The binder covers a patch of a nucleotidyltransferase domain-containing protein from the Terrabacteria group, made up of a largely hydrophobic helix face, the adjoining strand and a few nearby acidic and aromatic side chains. It is a 77-residue minibinder that meets this surface with its first and third helices.

Target: MDKRKNKRKIASRETIIRKLKEATASLEKEIKIDKVYLFGSYANGNPRDYSDVDVAVISPDFGKNFINETVFLMEFFHKTGLIVEPHVYTRDEYKEAIEGTFLYDEVIQKGITI

Starting binder: MSSYEELAERLQEFFDEFEEEMESEFREFIREHGGRPDRRERRRVLRRVFDRLARRHPEDRRLIRILYHYMMRRLLQ

Predicted starting complex, target first:
Amino acid sequence: MDKRKNKRKIASRETIIRKLKEATASLEKEIKIDKVYLFGSYANGNPRDYSDVDVAVISPDFGKNFINETVFLMEFFHKTGLIVEPHVYTRDEYKEAIEGTFLYDEVIQKGITI
Amino acid sequence: MSSYEELAERLQEFFDEFEEEMESEFREFIREHGGRPDRRERRRVLRRVFDRLARRHPEDRRLIRILYHYMMRRLLQ
């Protein structure tokens, strides 16, 4: 007997990754992207249904205005229906990341590349 | 148009508030101890400022957390 005939509508890590991949492909039409990571509870822990989706975006186009760049990503990802907490990183910050920093330890080492 | 302008204005307001509170704590540290705070002491200040702002503005915790991580990498690296 197979108990798996009912499909669940709860957002899963796989569903979130698929949505983020689609969004990233669309975002690449607007800015250059070096990397996108899913990190935090959806990548490594036990998220709750209303948990924020932590996303890091690395771009050579970032570094000019933190406020505007953050808001741009928040508006962009809002269209996915996910509650995304975006984190803006420059290309230089990514290249200079070292052990003991949040970017290295929590994003690069523990995150999922999109 | 007004929704993302409002978001940018709110994020800027929290940025300014974070900086003001952080600078105030650094000035007080210097006055009390006669020298600049080291990396570990600066980290503690940033954490206290974050905790205070998040309690003051519970609906805006996401924005304040984004700022906290930005401030951490700017001031400690």

All structures here are models, and every binding outcome is a prediction based on the modelled interface, with nothing measured. Each variant is built on the baseline, meaning the best design so far, and compared with it. Edited positions always belong to the binder.

## Variant 1: positions 63, 67 and 70

The edits are L to I at position 63, L to Y at 67 and Y to F at 70, all in helix 3. L63 rests on target M74, the other two on target F66. Bearing these substitutions, the binder is predicted to bind far less strongly.

F70 keeps its contact, but I63 leaves M74, Y67 only grazes F66, and binder I66 also loses F66. Reshaping these neighbors together probably spoils the hydrophobic fit.

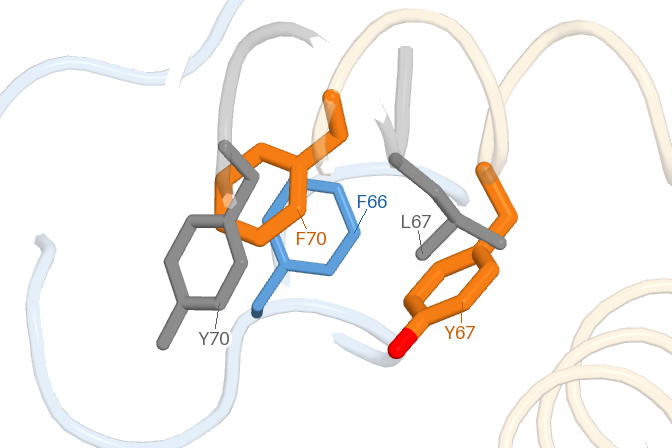
L to Y at 67 and Y to F at 70 beside target F66, with old side chains gray, new ones orange and target residues blue. Dashes in these pictures mark polar contacts in a single prediction; only those that persist from model to model count as bonds in the text.

## Variant 2: positions 7 and 65

L to Y at position 7 replaces a contact with target V71 and M74, and R to K at 65 replaces a salt bridge partner of target E85. Of the two designs, the baseline is the better predicted binder by far.

Neither new residue holds a steady contact. Tyrosine may be too bulky here, and lysine lacks arginine's broad hydrogen-bonding head.

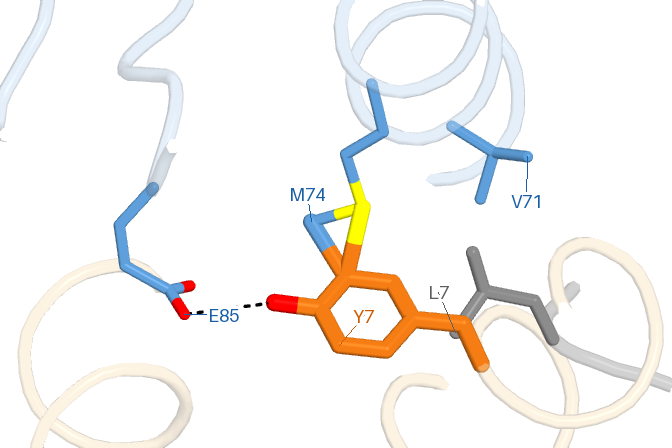
L to Y at 7, with target V71, M74 and E85.

## Variant 3: positions 7, 62 and 70

This one combines L to V at position 7, R to K at 62 and Y to N at 70. L7 touches target V71 and M74, and Y70 touches F66. R62 lies against target D52, M74 and E85 and hydrogen-bonds to the V84 backbone. The model indicates greatly impaired binding.

K62 gains a salt bridge to D52 but loses M74, V7 hardly reaches its partners, and N70 stays on F66. The new charge pair apparently cannot offset thinner hydrophobic packing.

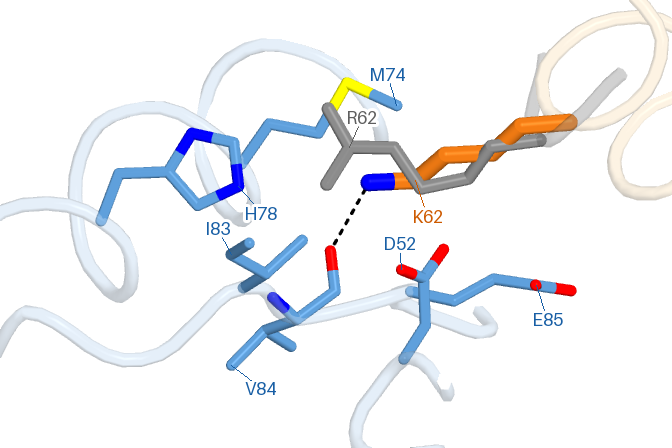
R to K at 62, with target D52, M74, V84 and E85.

## Variant 4: positions 11 and 15

In helix 1, L to K at position 11 and F to Y at 15 alter two residues that sit on target I67, with L11 also touching T70. In the model, the pair makes the binder far less sticky.

No reliable docking emerges. Putting a charge on a hydrophobic face is the likelier problem, though neither edit is tested alone.

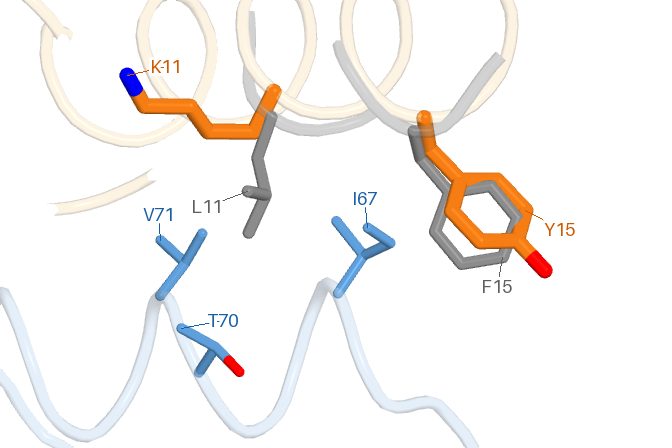
L to K at 11 and F to Y at 15, overlaid on the baseline pose, with target I67, T70 and V71.

## Variant 5: positions 12, 66 and 69

The edits are Q to R at position 12, I to V at 66 and H to M at 69. Q12 skims target I67, I66 sits among target F66, T70 and E85, and H69 meets H87 and F102. After these edits, predicted affinity is lower.

R12 settles on I67 and M69 keeps both partners, while V66 trades T70 for M74. The smaller valine may underfill this central spot.

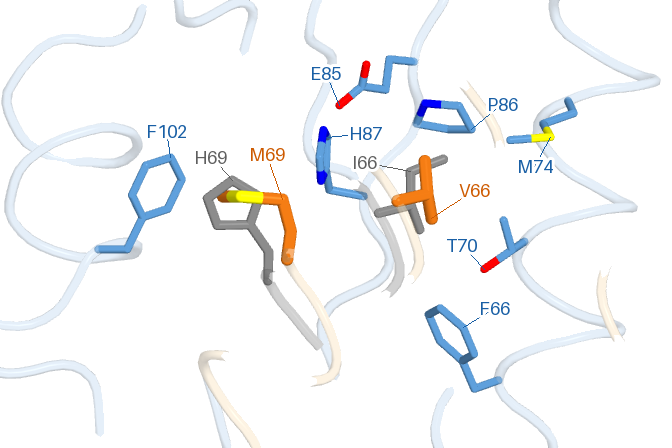
I to V at 66 and H to M at 69, with target F66, T70, M74, E85, H87 and F102.

## Variant 6: positions 7, 62 and 73

L to D at position 7 and R to D at 62 come with R to H at 73. L7 covers target V71 and M74, and R62 lies by D52 and E85. R73 hydrogen-bonds to the target's V88 backbone, touches Y89 and forms a salt bridge with E93. So edited, the binder is expected to bind far more weakly.

The model finds no dependable placement. Plausibly, one aspartate dislikes the hydrophobic helix, the other repels the target's acids, and histidine falls short of E93.

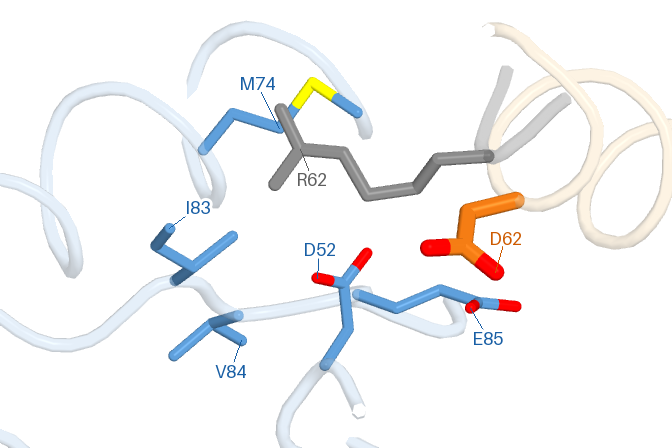
R to D at 62, with target D52, M74, V84 and E85.

## Variant 7: positions 8, 15 and 62

Here we have A to R at position 8, F to Y at 15 and R to H at 62. A8 brushes target I67 and V71, F15 rests on I67, and R62 spans D52, M74, V84 and E85. Between variant and baseline, neither is clearly the better predicted binder.

R8 reaches V71, Y15 holds I67, and H62 makes only glancing contact. Gains and losses may cancel. Tyrosine looks tolerable at 15, which points further toward the lysine in variant 4.

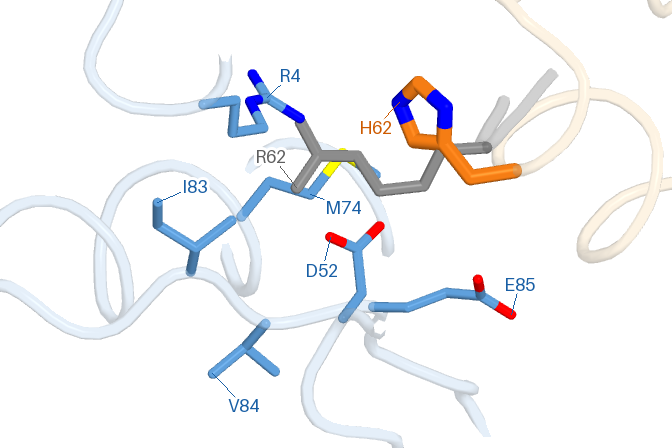
R to H at 62, with target D52, M74, V84 and E85.

## Variant 8: positions 62 and 70

R to M at position 62 changes the residue hydrogen-bonded to target V84, and Y to H at 70 changes a ring lying on target F66. The calculation gives improved binding.

M62 gives up the hydrogen bond and M74 but lies against D52, V84 and E85, while H70 stays on F66. Methionine may fit along the strand without the cost of burying a charge, although either edit could be responsible. Both enter the baseline.

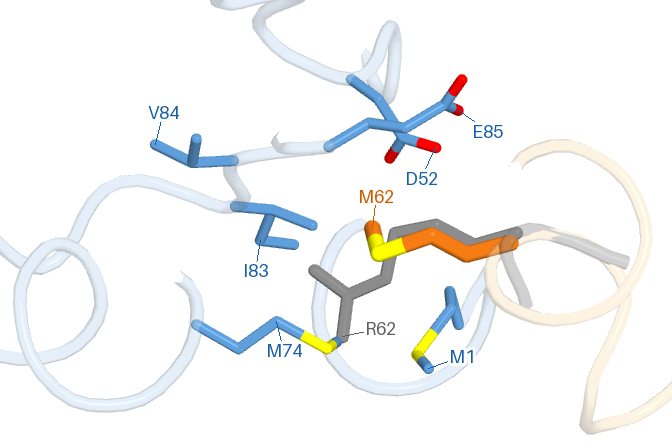
R to M at 62, with target D52, M74, V84 and E85.

## Variant 9: positions 63 and 65

The edits are L to F at position 63, which touches target M74, and R to H at 65, which now forms salt bridges with both target D52 and E85. Together they leave the modelled binder about as sticky as before.

F63 keeps M74, and H65 hydrogen-bonds to E85. New hydrogen bonds from binder S3 and Y4 to target E75 and N68, respectively, may offset the lost bridges. Neither edit is kept.

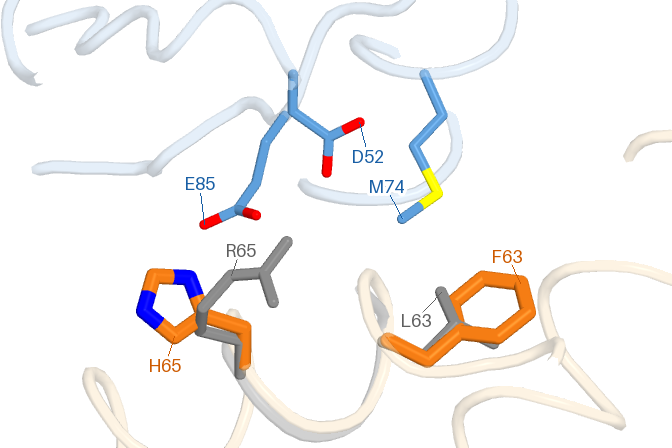
R to H at 65 and L to F at 63, with target D52, M74 and E85.

## Variant 10: positions 11, 70 and 77

L to W at position 11 joins H to Y at 70 and Q to F at 77. L11 contacts target I67 and T70, H70 contacts F66, and the terminal Q77 has no steady partner. Afterward, computed affinity is much lower.

W11 adds target M74 while binder L63 loses it, suggesting that tryptophan crowds its neighbor. Y70 touches F66 but undoes an edit from variant 8, and F77 finds nothing.

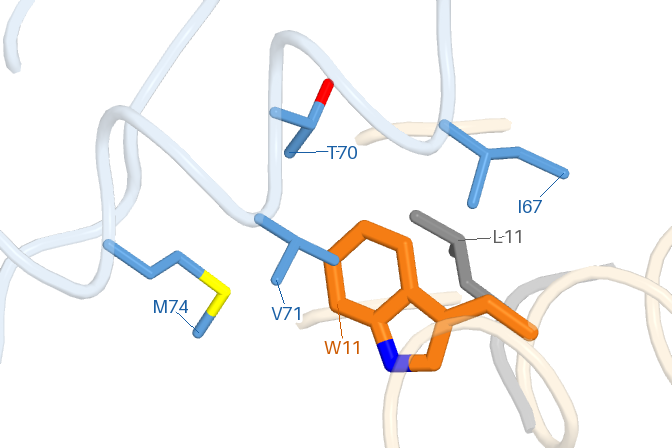
L to W at 11, with target I67, T70, V71 and M74.

## Variant 11: positions 15, 66 and 73

The edits are F to L at position 15, I to L at 66 and R to G at 73. F15 covers target I67, I66 touches target F66, T70 and E85, and R73 engages V88, Y89 and E93. Carrying all three, the binder is predicted to hold on far less tightly.

L15 scarcely reaches I67, L66 shifts from F66 and T70 toward M74, P86 and H87, and G73 loses every contact. Any of these could hurt, and glycine may also loosen the helix.

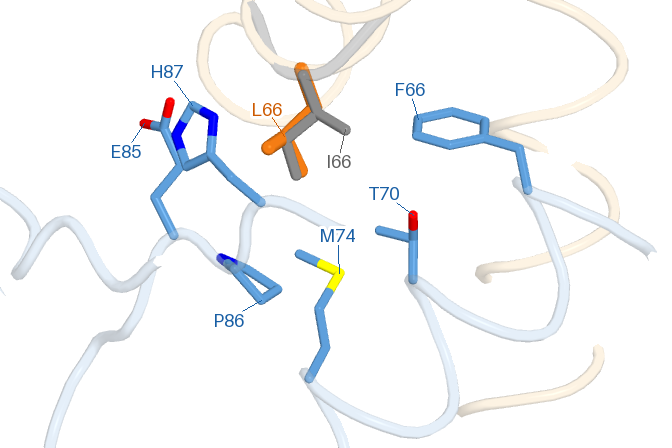
I to L at 66, with target F66, T70, M74, E85, P86 and H87.

## Variant 12: positions 11, 70 and 73

This variant has L to W at position 11, H to M at 70 and R to M at 73. The old residues meet target I67 and T70, F66, and the V88, Y89 and E93 cluster, respectively. The predicted winner is the baseline, by a wide margin.

The binding position is too uncertain to read. Tryptophan may again crowd the interface, and methionine cannot pair with E93's charge.

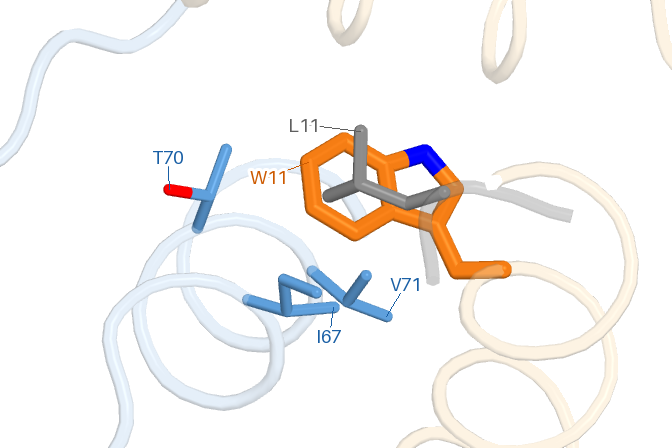
L to W at 11, with target I67, T70 and V71.

## Variant 13: positions 4, 69 and 70

Y to K at position 4 accompanies H to W at 69 and H to F at 70. Y4 lies on target V71 and E75, H69 on H87 and F102, and H70 on F66. Modelling points to severely impaired binding.

With no trustworthy pose, contacts cannot explain this. Losing the ring at 4 and adding bulk at 69 are both candidates.

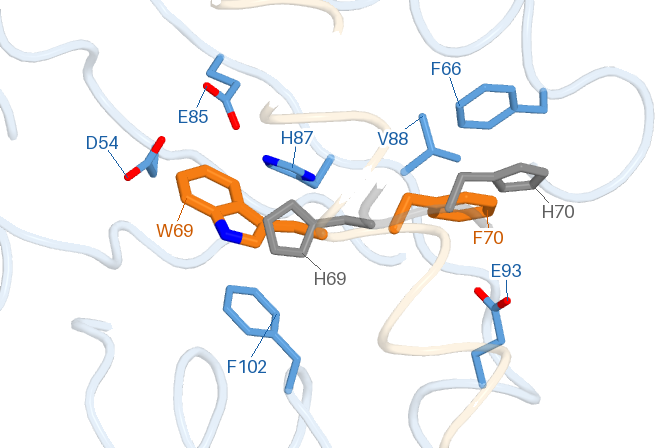
H to W at 69 and H to F at 70, overlaid on the baseline pose, with target F66, H87 and F102.

## Variant 14: positions 11, 62 and 73

The edits are L to M at position 11, M to G at 62 and R to F at 73. L11 touches target I67 and T70, M62 lies on D52, V84 and E85, and R73 bonds to V88 and E93. These changes make the binder less sticky in the model.

M11 adds F66, and F73 spreads over Y89, E93, T101 and L103 without arginine's polar bonds. G62 almost loses touch, and binder R65 lets go of D52. The extra packing seemingly fails to cover these losses.

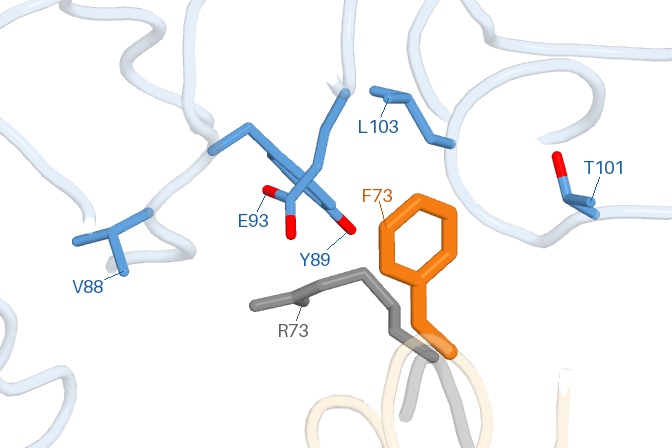
R to F at 73, with target V88, Y89, E93, T101 and L103.

## Variant 15: positions 4, 50 and 72

Y to W at position 4 comes with F to K at 50, in helix 2, and M to A at 72. Only Y4 steadily touches the target, at V71 and E75. With these edits, predicted affinity is higher.

W4 extends to target M74 and H78, while K50 and A72 stay off the interface. The broader ring is the likeliest cause, though indirect effects from the other two are possible. All three are carried forward.

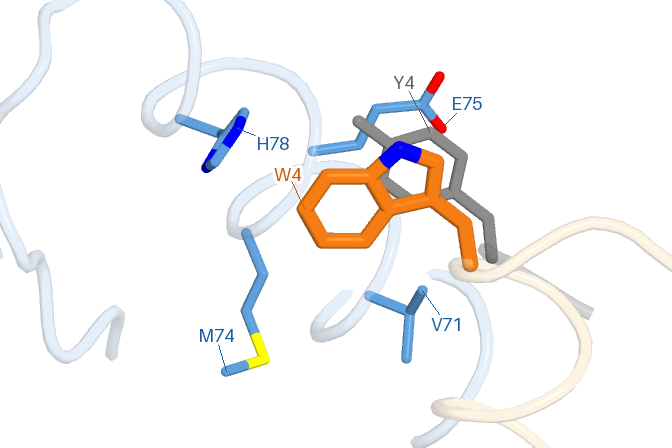
Y to W at 4, with target V71, M74, E75 and H78.

## Variant 16: positions 11 and 65

L to Y at position 11 alters the contact with target I67 and T70, and R to N at 65 alters the residue bridging target D52 and E85. Bearing this pair, the binder is expected to bind less strongly.

Y11 adds F66, and N65 hydrogen-bonds to E85 without either salt bridge. Since variant 9 absorbs the loss of those bridges, a poorly fitting ring at 11 may share the blame.

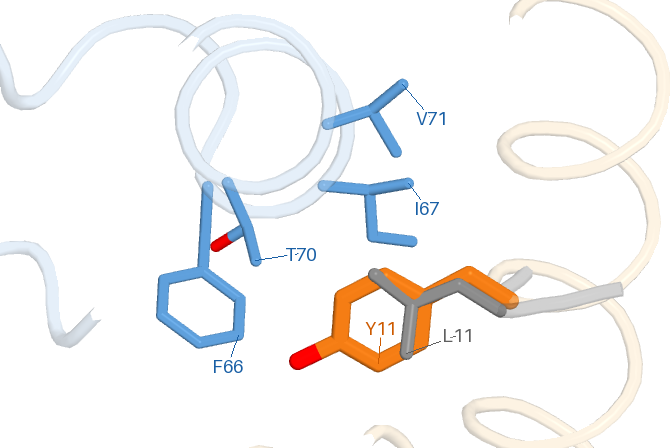
L to Y at 11, with target F66, I67, T70 and V71.

## Variant 17: positions 7, 73 and 74

The edits are L to I at position 7 and R to K at both 73 and 74. L7 touches target V71 and M74, R73 engages V88, Y89 and E93, and R74 has no steady partner. Of the two designs, the variant is the better predicted binder.

K73 preserves the backbone hydrogen bond and salt bridge and also packs against E93. I7 keeps only M74, and K74 remains free. Lysine may fit more snugly at 73, but these small differences don't establish a cause. All three join the baseline.

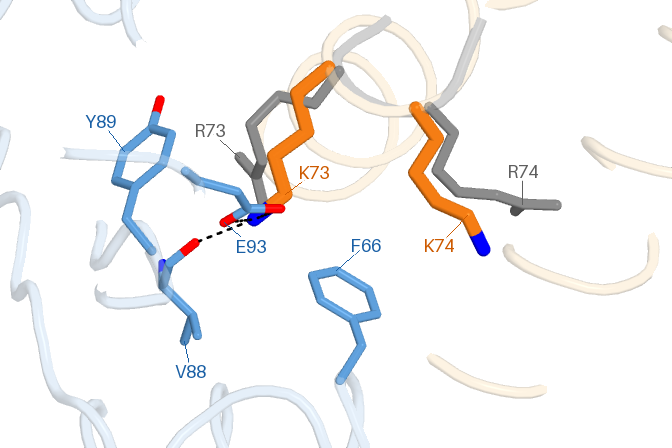
R to K at 73 and 74, with target F66, V88, Y89 and E93.

## Variant 18: positions 11 and 63

L to G at position 11 and L to Q at 63 replace leucines resting on the target helix, the first on I67 and T70, the second on M74. The model reports greatly impaired binding.

Neither replacement keeps a steady contact, and the binder docks differently. Removing both leucines probably takes away the hydrophobic packing that sets its position.

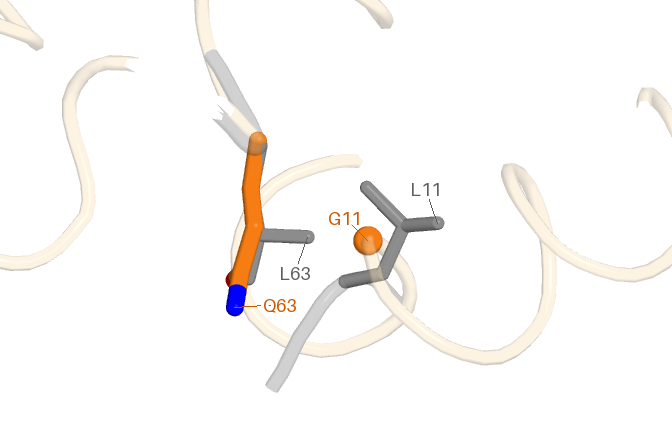
L to G at 11 and L to Q at 63, with the baseline binder overlaid on the variant's pose.

## What the target wants

The best design is variant 17, which also carries the edits of variants 8 and 15. It has a confidently modelled interface and is predicted to bind far better than the start.

Final binder: MSSWEEIAERLQEFFDEFEEEMESEFREFIREHGGRPDRRERRRVLRRVKDRLARRHPEDRMLIRILYHHMAKKLLQ

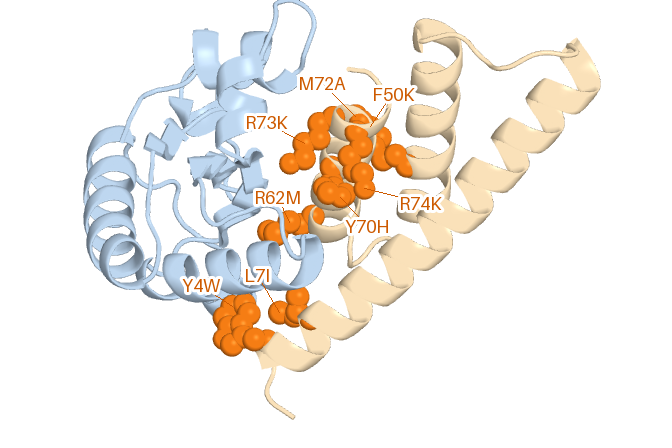
The final complex, with the target pale blue, the binder pale orange and side chains changed from the start as orange spheres.

The predictions favor closely fitted hydrophobic side chains against the target helix: W4 across V71, M74, E75 and H78, I7 and L63 on M74, L11 on I67 and T70, F15 on F66 and I67, and I66 among F66, T70 and E85. Every variant that replaces L11 or I66 is predicted to bind worse, although each carries other edits too.

Along the strand, they favor methionine at 62, arginine at 65 to pair with target E85, and histidines at 69 and 70 against target H87 and F102, and F66, respectively. Position 73 suits a long positive side chain that reaches both the V88 backbone and E93, with lysine in the best design.

They argue against charges at 7 or 11, large rings at those same positions, an acid at 62, and glycine in place of an interface side chain. Because the edits all come in groups, these preferences are inferences from the overall pattern.